Biochemist: A tyrosine sits beside a proline in a loop at this site on the target, an alpha/beta hydrolase family protein from Candidatus Dojkabacteria.

The target sequence is MFLLPGFSAKNKIWAEQLQNDLQEMGLKIQVQNWRHWDDNSESFKIEAETEAFLGAVNDEEVIVLAKSIGTRLIIELLRKHPDKFNAKQVILMGIPEKHEHYIEVLKSKSNLFQIIQNYQDPYLSYADLVEWLKSNNIDIDVIKGDRNDHDYPYPELLYELCKK

The starting binder is QLDELAEALKSSGSFIMVRRLLKELYEEQAEENGLEDDEDADFKYLAALEDIEDAYFGGGLDDEDLVEVVLDIFSKFLS

The two are predicted to dock like this:
């Protein structure tokens, strides 16, 4: 399994805690270490981060967990280079905006995806996301998180989604 | 534009309003600089938005300090 976290430094702490929690449950998970976490002068560059991800998965079949900016990265990878990695399952957490590239990929590859969105996520609420997906004829059930923030500390839920 | 963003931050408006204003400003700047299809610019925007979220919800800043931090983050995104 591979985790594509959010951008900020708080997401590094969250990713490490989620990794520890899932490992205690018996799941092995690697975390994408964004280049800007090691060197704060670096910007987020999609080509560099995508290349690092592809190198780390090394042509193996993978389950991807993605949060916020990480959801956008995996969507762009699947849109532009669907043949460059082998996704078994993709779980999206906290889709940060209504970008048309989500619709394009979710329509064509709906069987790959599960979505968790917090009830009142301040970027995009659960209700607004569900309405947006329905208006675009996307048949993916969105799992409602019970939080009102942009944090996704759901190790038990993620374990249950990945276990089968 | 920047004045509307500063006012939204000071009025304790919802982050949804702040995000909408930031998106409008980003789209205007991307168009002015020929970056409408530049993915790196798009991801820089998402990164800036996460830093602004952290400042907005982090607490400990008054409205004027919050405005300064947000404008600083957003100006660096454009450079």
């Amino acid at each position: 399994m591979f985790l594509l976290p959010g951008f900020s430094a708080k997401n590094k702490i969250w990713a490490e805690q989620l990794q520890n929690d899932l490992q205690e449950m018996g799941l092995k998970i690697q975390v994408q270490n964004w280049r800007h976490w090691d060197d704060n002068s670096e910007s987020f560059k999609i080509e560099a981060e995508t290349e690092a991800f592809l190198g780390a998965v090394n042509d193996e079949e993978v389950i991807v967990l993605a949060k916020s900016i990480g959801t956008r990265l995996i969507i762009e990878l699947l849109r532009k280079h669907p043949d460059k990695f082998n996704a078994k399952q993709v779980i999206l957490m906290g889709i940060p905006e209504k970008h048309e590239h989500y619709i394009e990929v979710l329509k064509s590859k709906s069987n790959l995806f599960q979505i968790i969105q917090n009830y009142q996520d301040p970027y995009l609420s659960y209700a607004d996301l569900v309405e947006w997906l329905k208006s675009n004829n996307i048949d993916i059930d969105v799992i409602k998180g019970d939080r009102n923030d942009h944090d996704y500390p759901y190790p038990e839920l993620l374990y249950e989604l990945c276990k089968k | 534009q920047l004045d509307e963003l500063a006012e939204a931050l000071k009025s304790s408006g919802s982050f949804i309003m702040v995000r909408r204003l930031l998106k409008e400003l980003y789209e205007e700047q991307a168009e002015e600089n020929g970056l409408e299809d530049d993915e790196d610019a798009d991801f820089k925007y998402l990164a800036a938005l996460e830093d602004i979220e952290d400042a907005y919800f982090g607490g400990g800043l008054d409205d004027e300090d919050l405005v300064e931090v947000v404008l600083d983050i957003f100006s660096k995104f454009l450079s």

How do they meet?

Structural biologist: Mainly through the binder's third helix, which runs from the target's I46, I69 and L73 past F7 to that tyrosine, Y123. Every structure and outcome here is predicted, and nothing is measured.

Biochemist: The first candidate mutates the binder with F43W and E53D. F43 fills a patch around target F44, I46, I69 and L73; E53 hydrogen-bonds to target Y123. Can these mutations be regarded as beneficial?

Structural biologist: No, they are predicted to be very detrimental, leaving no reliable binding mode. Tryptophan may overfill the patch, though E53D could contribute.

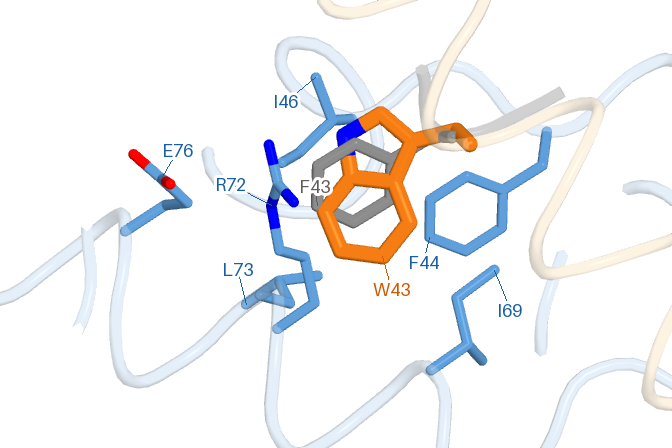
F43W beside target F44, I46, I69 and L73, with the old side chain gray, the new orange and target residues blue. In every panel, a dashed line is a polar contact in that particular model; a bond that most other predictions lack is treated as absent in the text.

Biochemist: Take Q1M and E53G. Q1 has no lasting contact, while E53 lies against target Y123 and H150. Is binding predicted to be tighter?

Structural biologist: Yes, tighter, making this the parent sequence. M1 stays clear, G53 only grazes Y123, and binder R19 and Y45 gain polar contacts with target E97. Removing a side chain may let the helix settle.

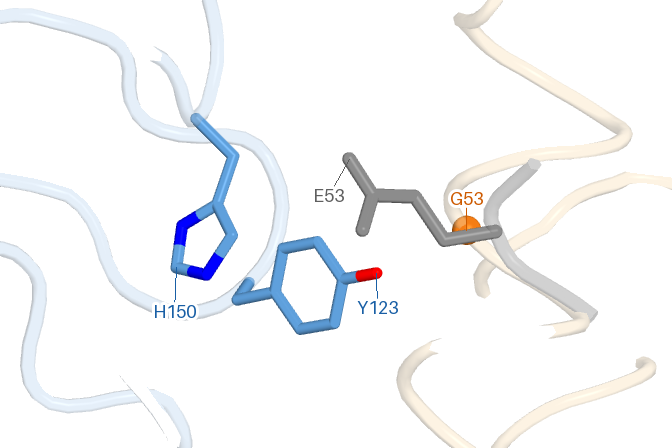
E53G beside target Y123 and H150.

Biochemist: L21V and F77H replace residues without steady target contacts. Is this candidate expected to bind worse?

Structural biologist: Yes, worse. H77 reaches target F7, while binder Y45 loses its bond to target E97. The contacts offer no clear explanation.

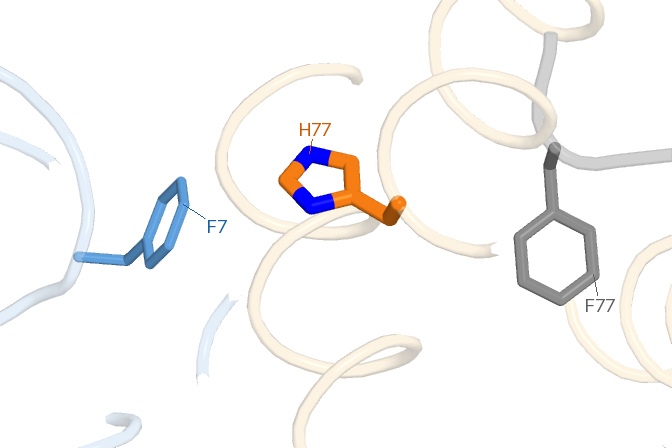
F77H near target F7, with the old binder laid onto the new pose.

Biochemist: Consider D42Y and D51Y. D42 forms a salt bridge with target R72, and D51 touches target F7. Is predicted affinity intact?

Structural biologist: No, it drops. Y42 hydrogen-bonds to target R72 and E97, and Y51 still touches F7. Neutral tyrosine may be a poor substitute for the charge pairing.

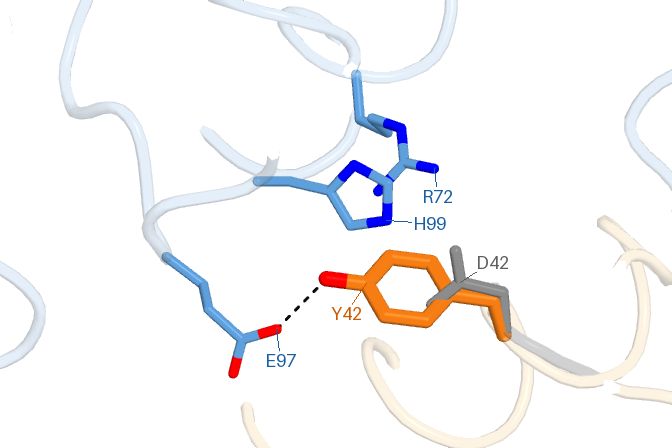
D42Y with target R72, E97 and H99.

Biochemist: Now D40A, L46K, A47L and G58T. In the target, D40 bonds to I46's backbone, L46 meets I69 and R72, A47 meets F7, and G58 brushes K10. Is the interaction likely to be reinforced?

Structural biologist: No, likely badly undermined, with no dependable pose predicted. Lysine beside the target's positive R72 is one suspect.

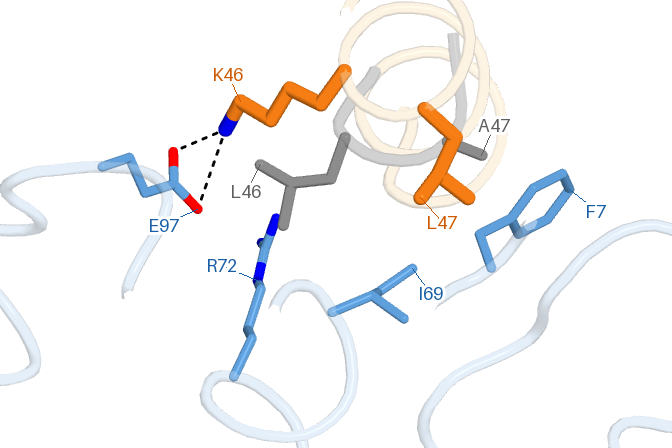
L46K and A47L near target F7, I69 and R72.

Biochemist: What about E39R, F43V, A47L and D51P? E39 pairs with target R79 and K80, F43 fills its patch, and A47 and D51 touch target F7. Are they beneficial?

Structural biologist: No, strongly detrimental in the prediction, which finds no convincing complex. Charge reversal, lost packing and a helix-breaking proline could each contribute.

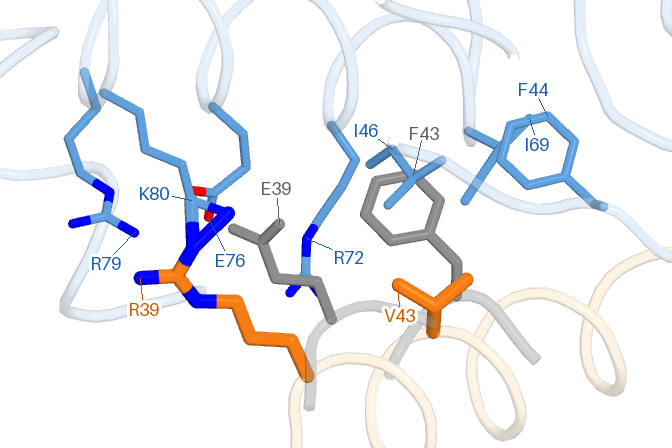
E39R and F43V near target I46, I69, R79 and K80.

Biochemist: Next come E39M, L46Q, E50S and G58N. Besides the contacts described for E39, L46 and G58, E50 bonds to target S68 and the backbone of F7 and I69. Is modelled binding tighter?

Structural biologist: No, far less tight. Q46 and N58 bond to target E97 and K10, but M39 has no salt bridges and S50 merely touches F7. Serine is probably too short to replace glutamate.

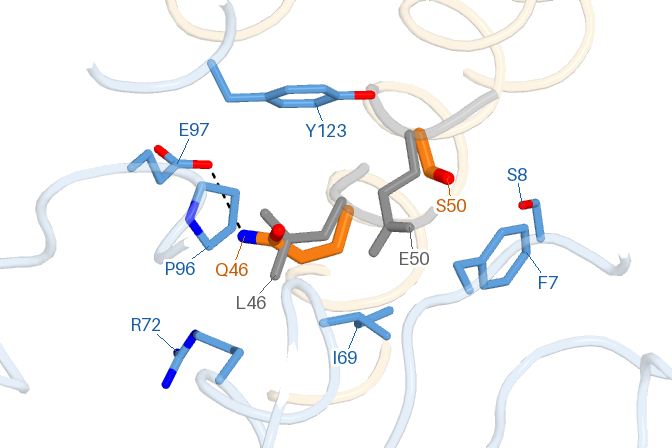
E50S and L46Q near target F7, S8, I69 and E97.

Biochemist: E39K, D40Q, L49M and F57P alter the residues touching target K80, I46, Y123 and P122, respectively. Is binding expected to be worse?

Structural biologist: Yes, much worse, with no trustworthy placement. Lysine would face positive charges, and proline may distort the helix.

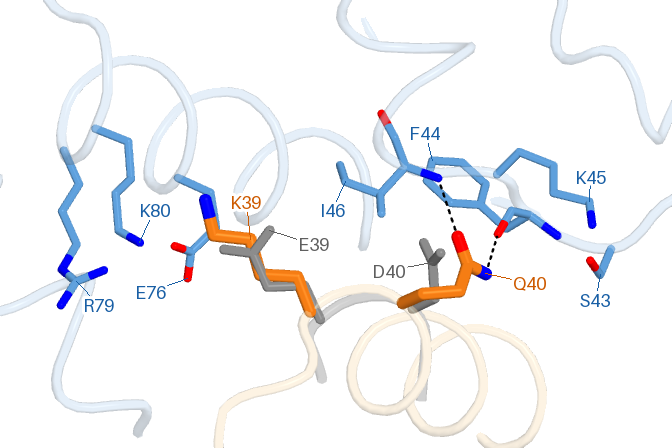
E39K and D40Q near target I46, R79 and K80.

Biochemist: In R19L, D42L, L49I and G53F, the old R19 pairs with target E97, D42 pairs with target R72, and L49 and G53 adjoin target Y123. Does predicted affinity survive?

Structural biologist: No, it falls sharply, and the pose is uncertain. Lost charge pairs or crowding at Y123 could be responsible.

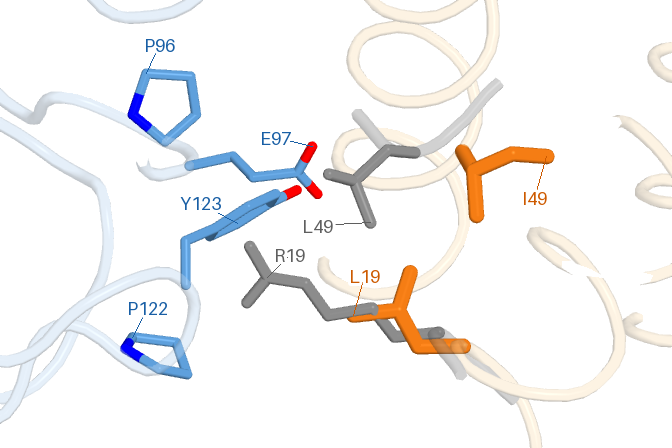
R19L and L49I near target E97 and Y123, with the variant laid onto the earlier design's pose.

Biochemist: Take S12P, E39V, D40E and F77H. S12 and F77 lack steady contacts; E39 sits near target E76, R79 and K80; D40 bonds to target I46. Is the interaction likely to be reinforced?

Structural biologist: Yes, the prediction improves, and this becomes the parent sequence. V39 rests against E76, E40 skims I46, and H77 touches target F7. Relieving repulsion from E76 may outweigh the lost salt bridges, though no mutation is isolated.

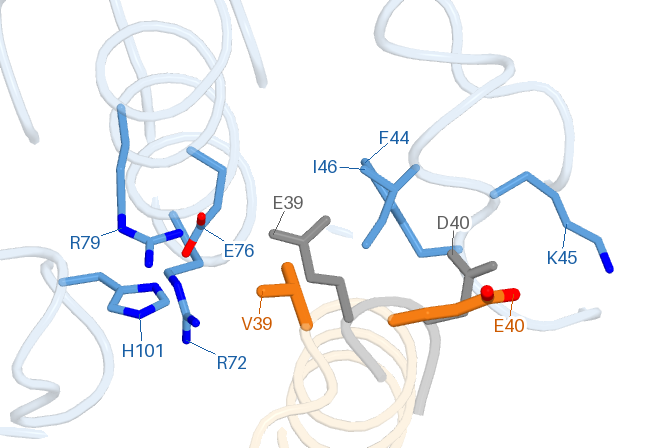
E39V and D40E near target I46, E76 and R79.

Biochemist: Now K23R and E50W. K23 pairs with target E97, and E50 bonds to target F7, S8 and N11. Can these be called beneficial?

Structural biologist: No, the predicted effect is severely detrimental. R23 keeps the salt bridge, which points toward W50. It packs widely and bonds to target S68, but gives up the backbone bonds that probably anchor the helix.

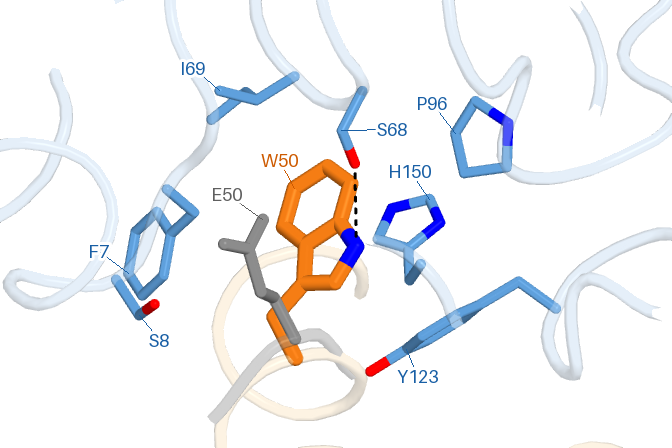
E50W among target F7, S8, S68 and Y123.

Biochemist: E40D and G53W change residues that lightly touch target I46 and Y123, respectively. Is computed binding tighter?

Structural biologist: No, much weaker. W53 lies against target P122 and Y123, and binder F57 loses P122. Earlier parents tolerate D40, so crowding by tryptophan seems likelier.

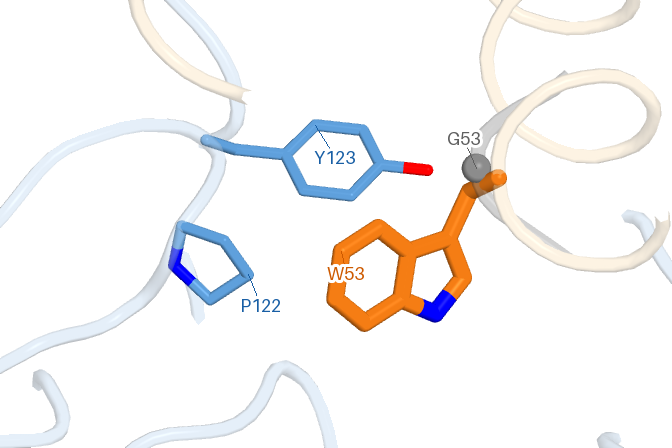
G53W against target P122 and Y123.

Biochemist: Consider F15Y, R19F, F43V and L46E. F15 and R19 contact target Y123, while F43 and L46 share target I69 and R72. Is predicted binding worse?

Structural biologist: Yes, far worse. F19 cannot keep arginine's hydrogen bond, V43 no longer reaches I69, and E46 pairs with R72 but approaches the target's negative E97. Lost hydrophobic packing plausibly matters.

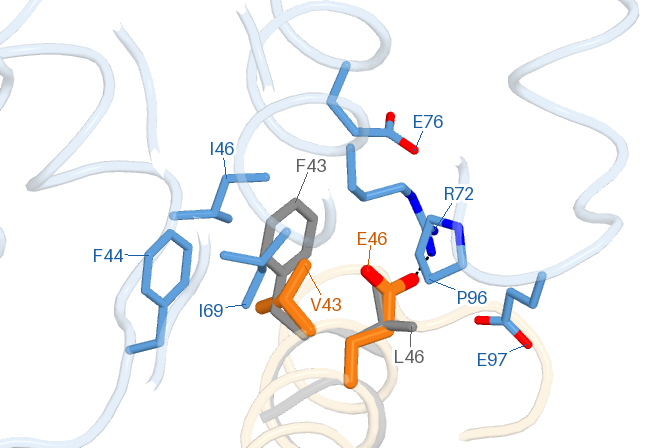
F43V and L46E near target I46, I69, R72 and E97.

Biochemist: Then L46F, E50Q, F57L and K76Y. L46 spans target I69 to E97, E50 bonds to target F7, S8 and N11, F57 covers target P122, and K76 has no steady partner. Is modelled affinity intact?

Structural biologist: No, it drops steeply. F46 touches more of the target, yet Q50 loses S8 and N11. That site may prefer a carboxylate, although the other mutations confound the comparison.

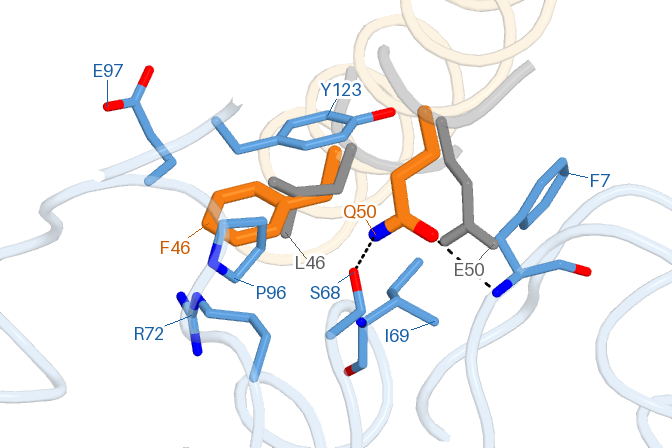
E50Q and L46F near target F7, S68, I69 and E97.

Biochemist: V39K and D51I replace residues touching target E76 and F7, respectively. Is the interaction likely to be strengthened?

Structural biologist: No, it is predicted to be greatly undermined. K39 approaches target K80, suggesting repulsion. I51 keeps F7, so its contacts explain little.

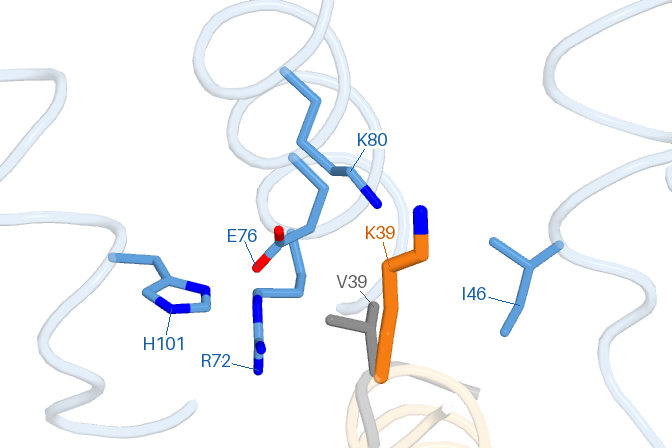
V39K near target I46, E76 and K80.

Biochemist: Of L21V, E28R, D51E and V70I, only D51 has a steady partner, target F7. Are they beneficial?

Structural biologist: Yes, predicted to be beneficial, giving a new parent sequence. E51 keeps F7 and the others stay clear, while binder R19, L49 and H77 gain hydrogen bonds to target P122, Y123 and S43. The effect may be indirect. L21V and F77H, unfavorable together earlier, are both present, so context seems to matter.

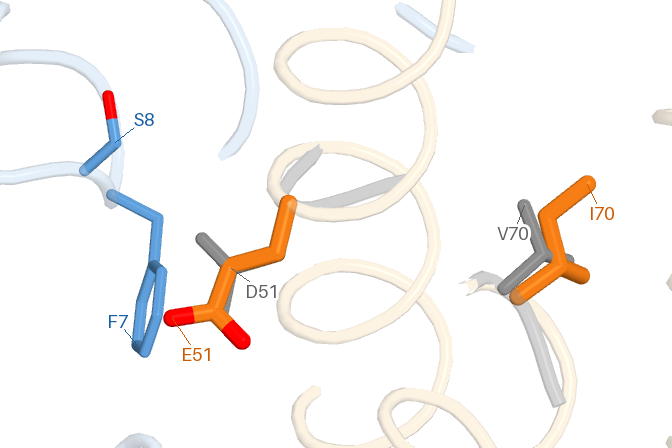
D51E and V70I, shown with target F7 and S8.

Biochemist: Take F15Y, K44R, L46I and E51F. In the target, F15 meets P122 and Y123, K44 brushes S43, L46 spans I69 to E97, and E51 meets F7. Is predicted binding tighter?

Structural biologist: No, far less tight. R44 loses contact while the others keep their partners, but binder E50 loses target S8 and binder R19 loses P122. A small shift in the helices may be responsible.

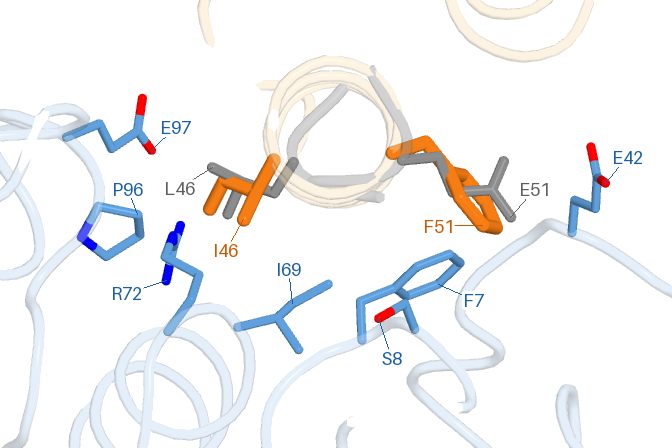
L46I and E51F near target F7, S8, I69 and R72.

Biochemist: Which design comes out best overall?

Structural biologist: The one carrying Q1M, S12P, L21V, E28R, E39V, D40E, D51E, E53G, V70I and F77H. It is predicted to bind far better than the start, with a confidently modelled interface.

Its sequence is MLDELAEALKSPGSFIMVRRVLKELYERQAEENGLEDDVEADFKYLAALEEIGDAYFGGGLDDEDLVEVILDIFSKHLS

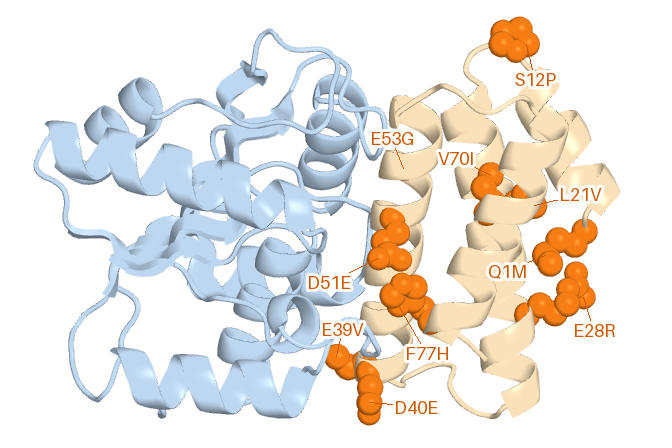
The final complex, with the target pale blue, the binder pale orange and changed side chains as orange spheres.

Biochemist: What does this target want from a binder?

Structural biologist: The predictions favor hydrophobic F43 and L46 around target I69, and glutamate at 50 bonding to target F7, S8 and N11. They favor F15, R19, L49 and F57 around target P122 and Y123, with glycine leaving room at 53. Binder K23, D42 and D54 complement target E97, R72 and K10, and the best design has valine at 39 and an acid at 51.

Since mutations come in groups, individual preferences remain inferences. The predictions argue against positive charge at 39, bulk at 53, proline within the third helix, resizing F43, and replacing L46 or E50, even when the substitute touches more of the target.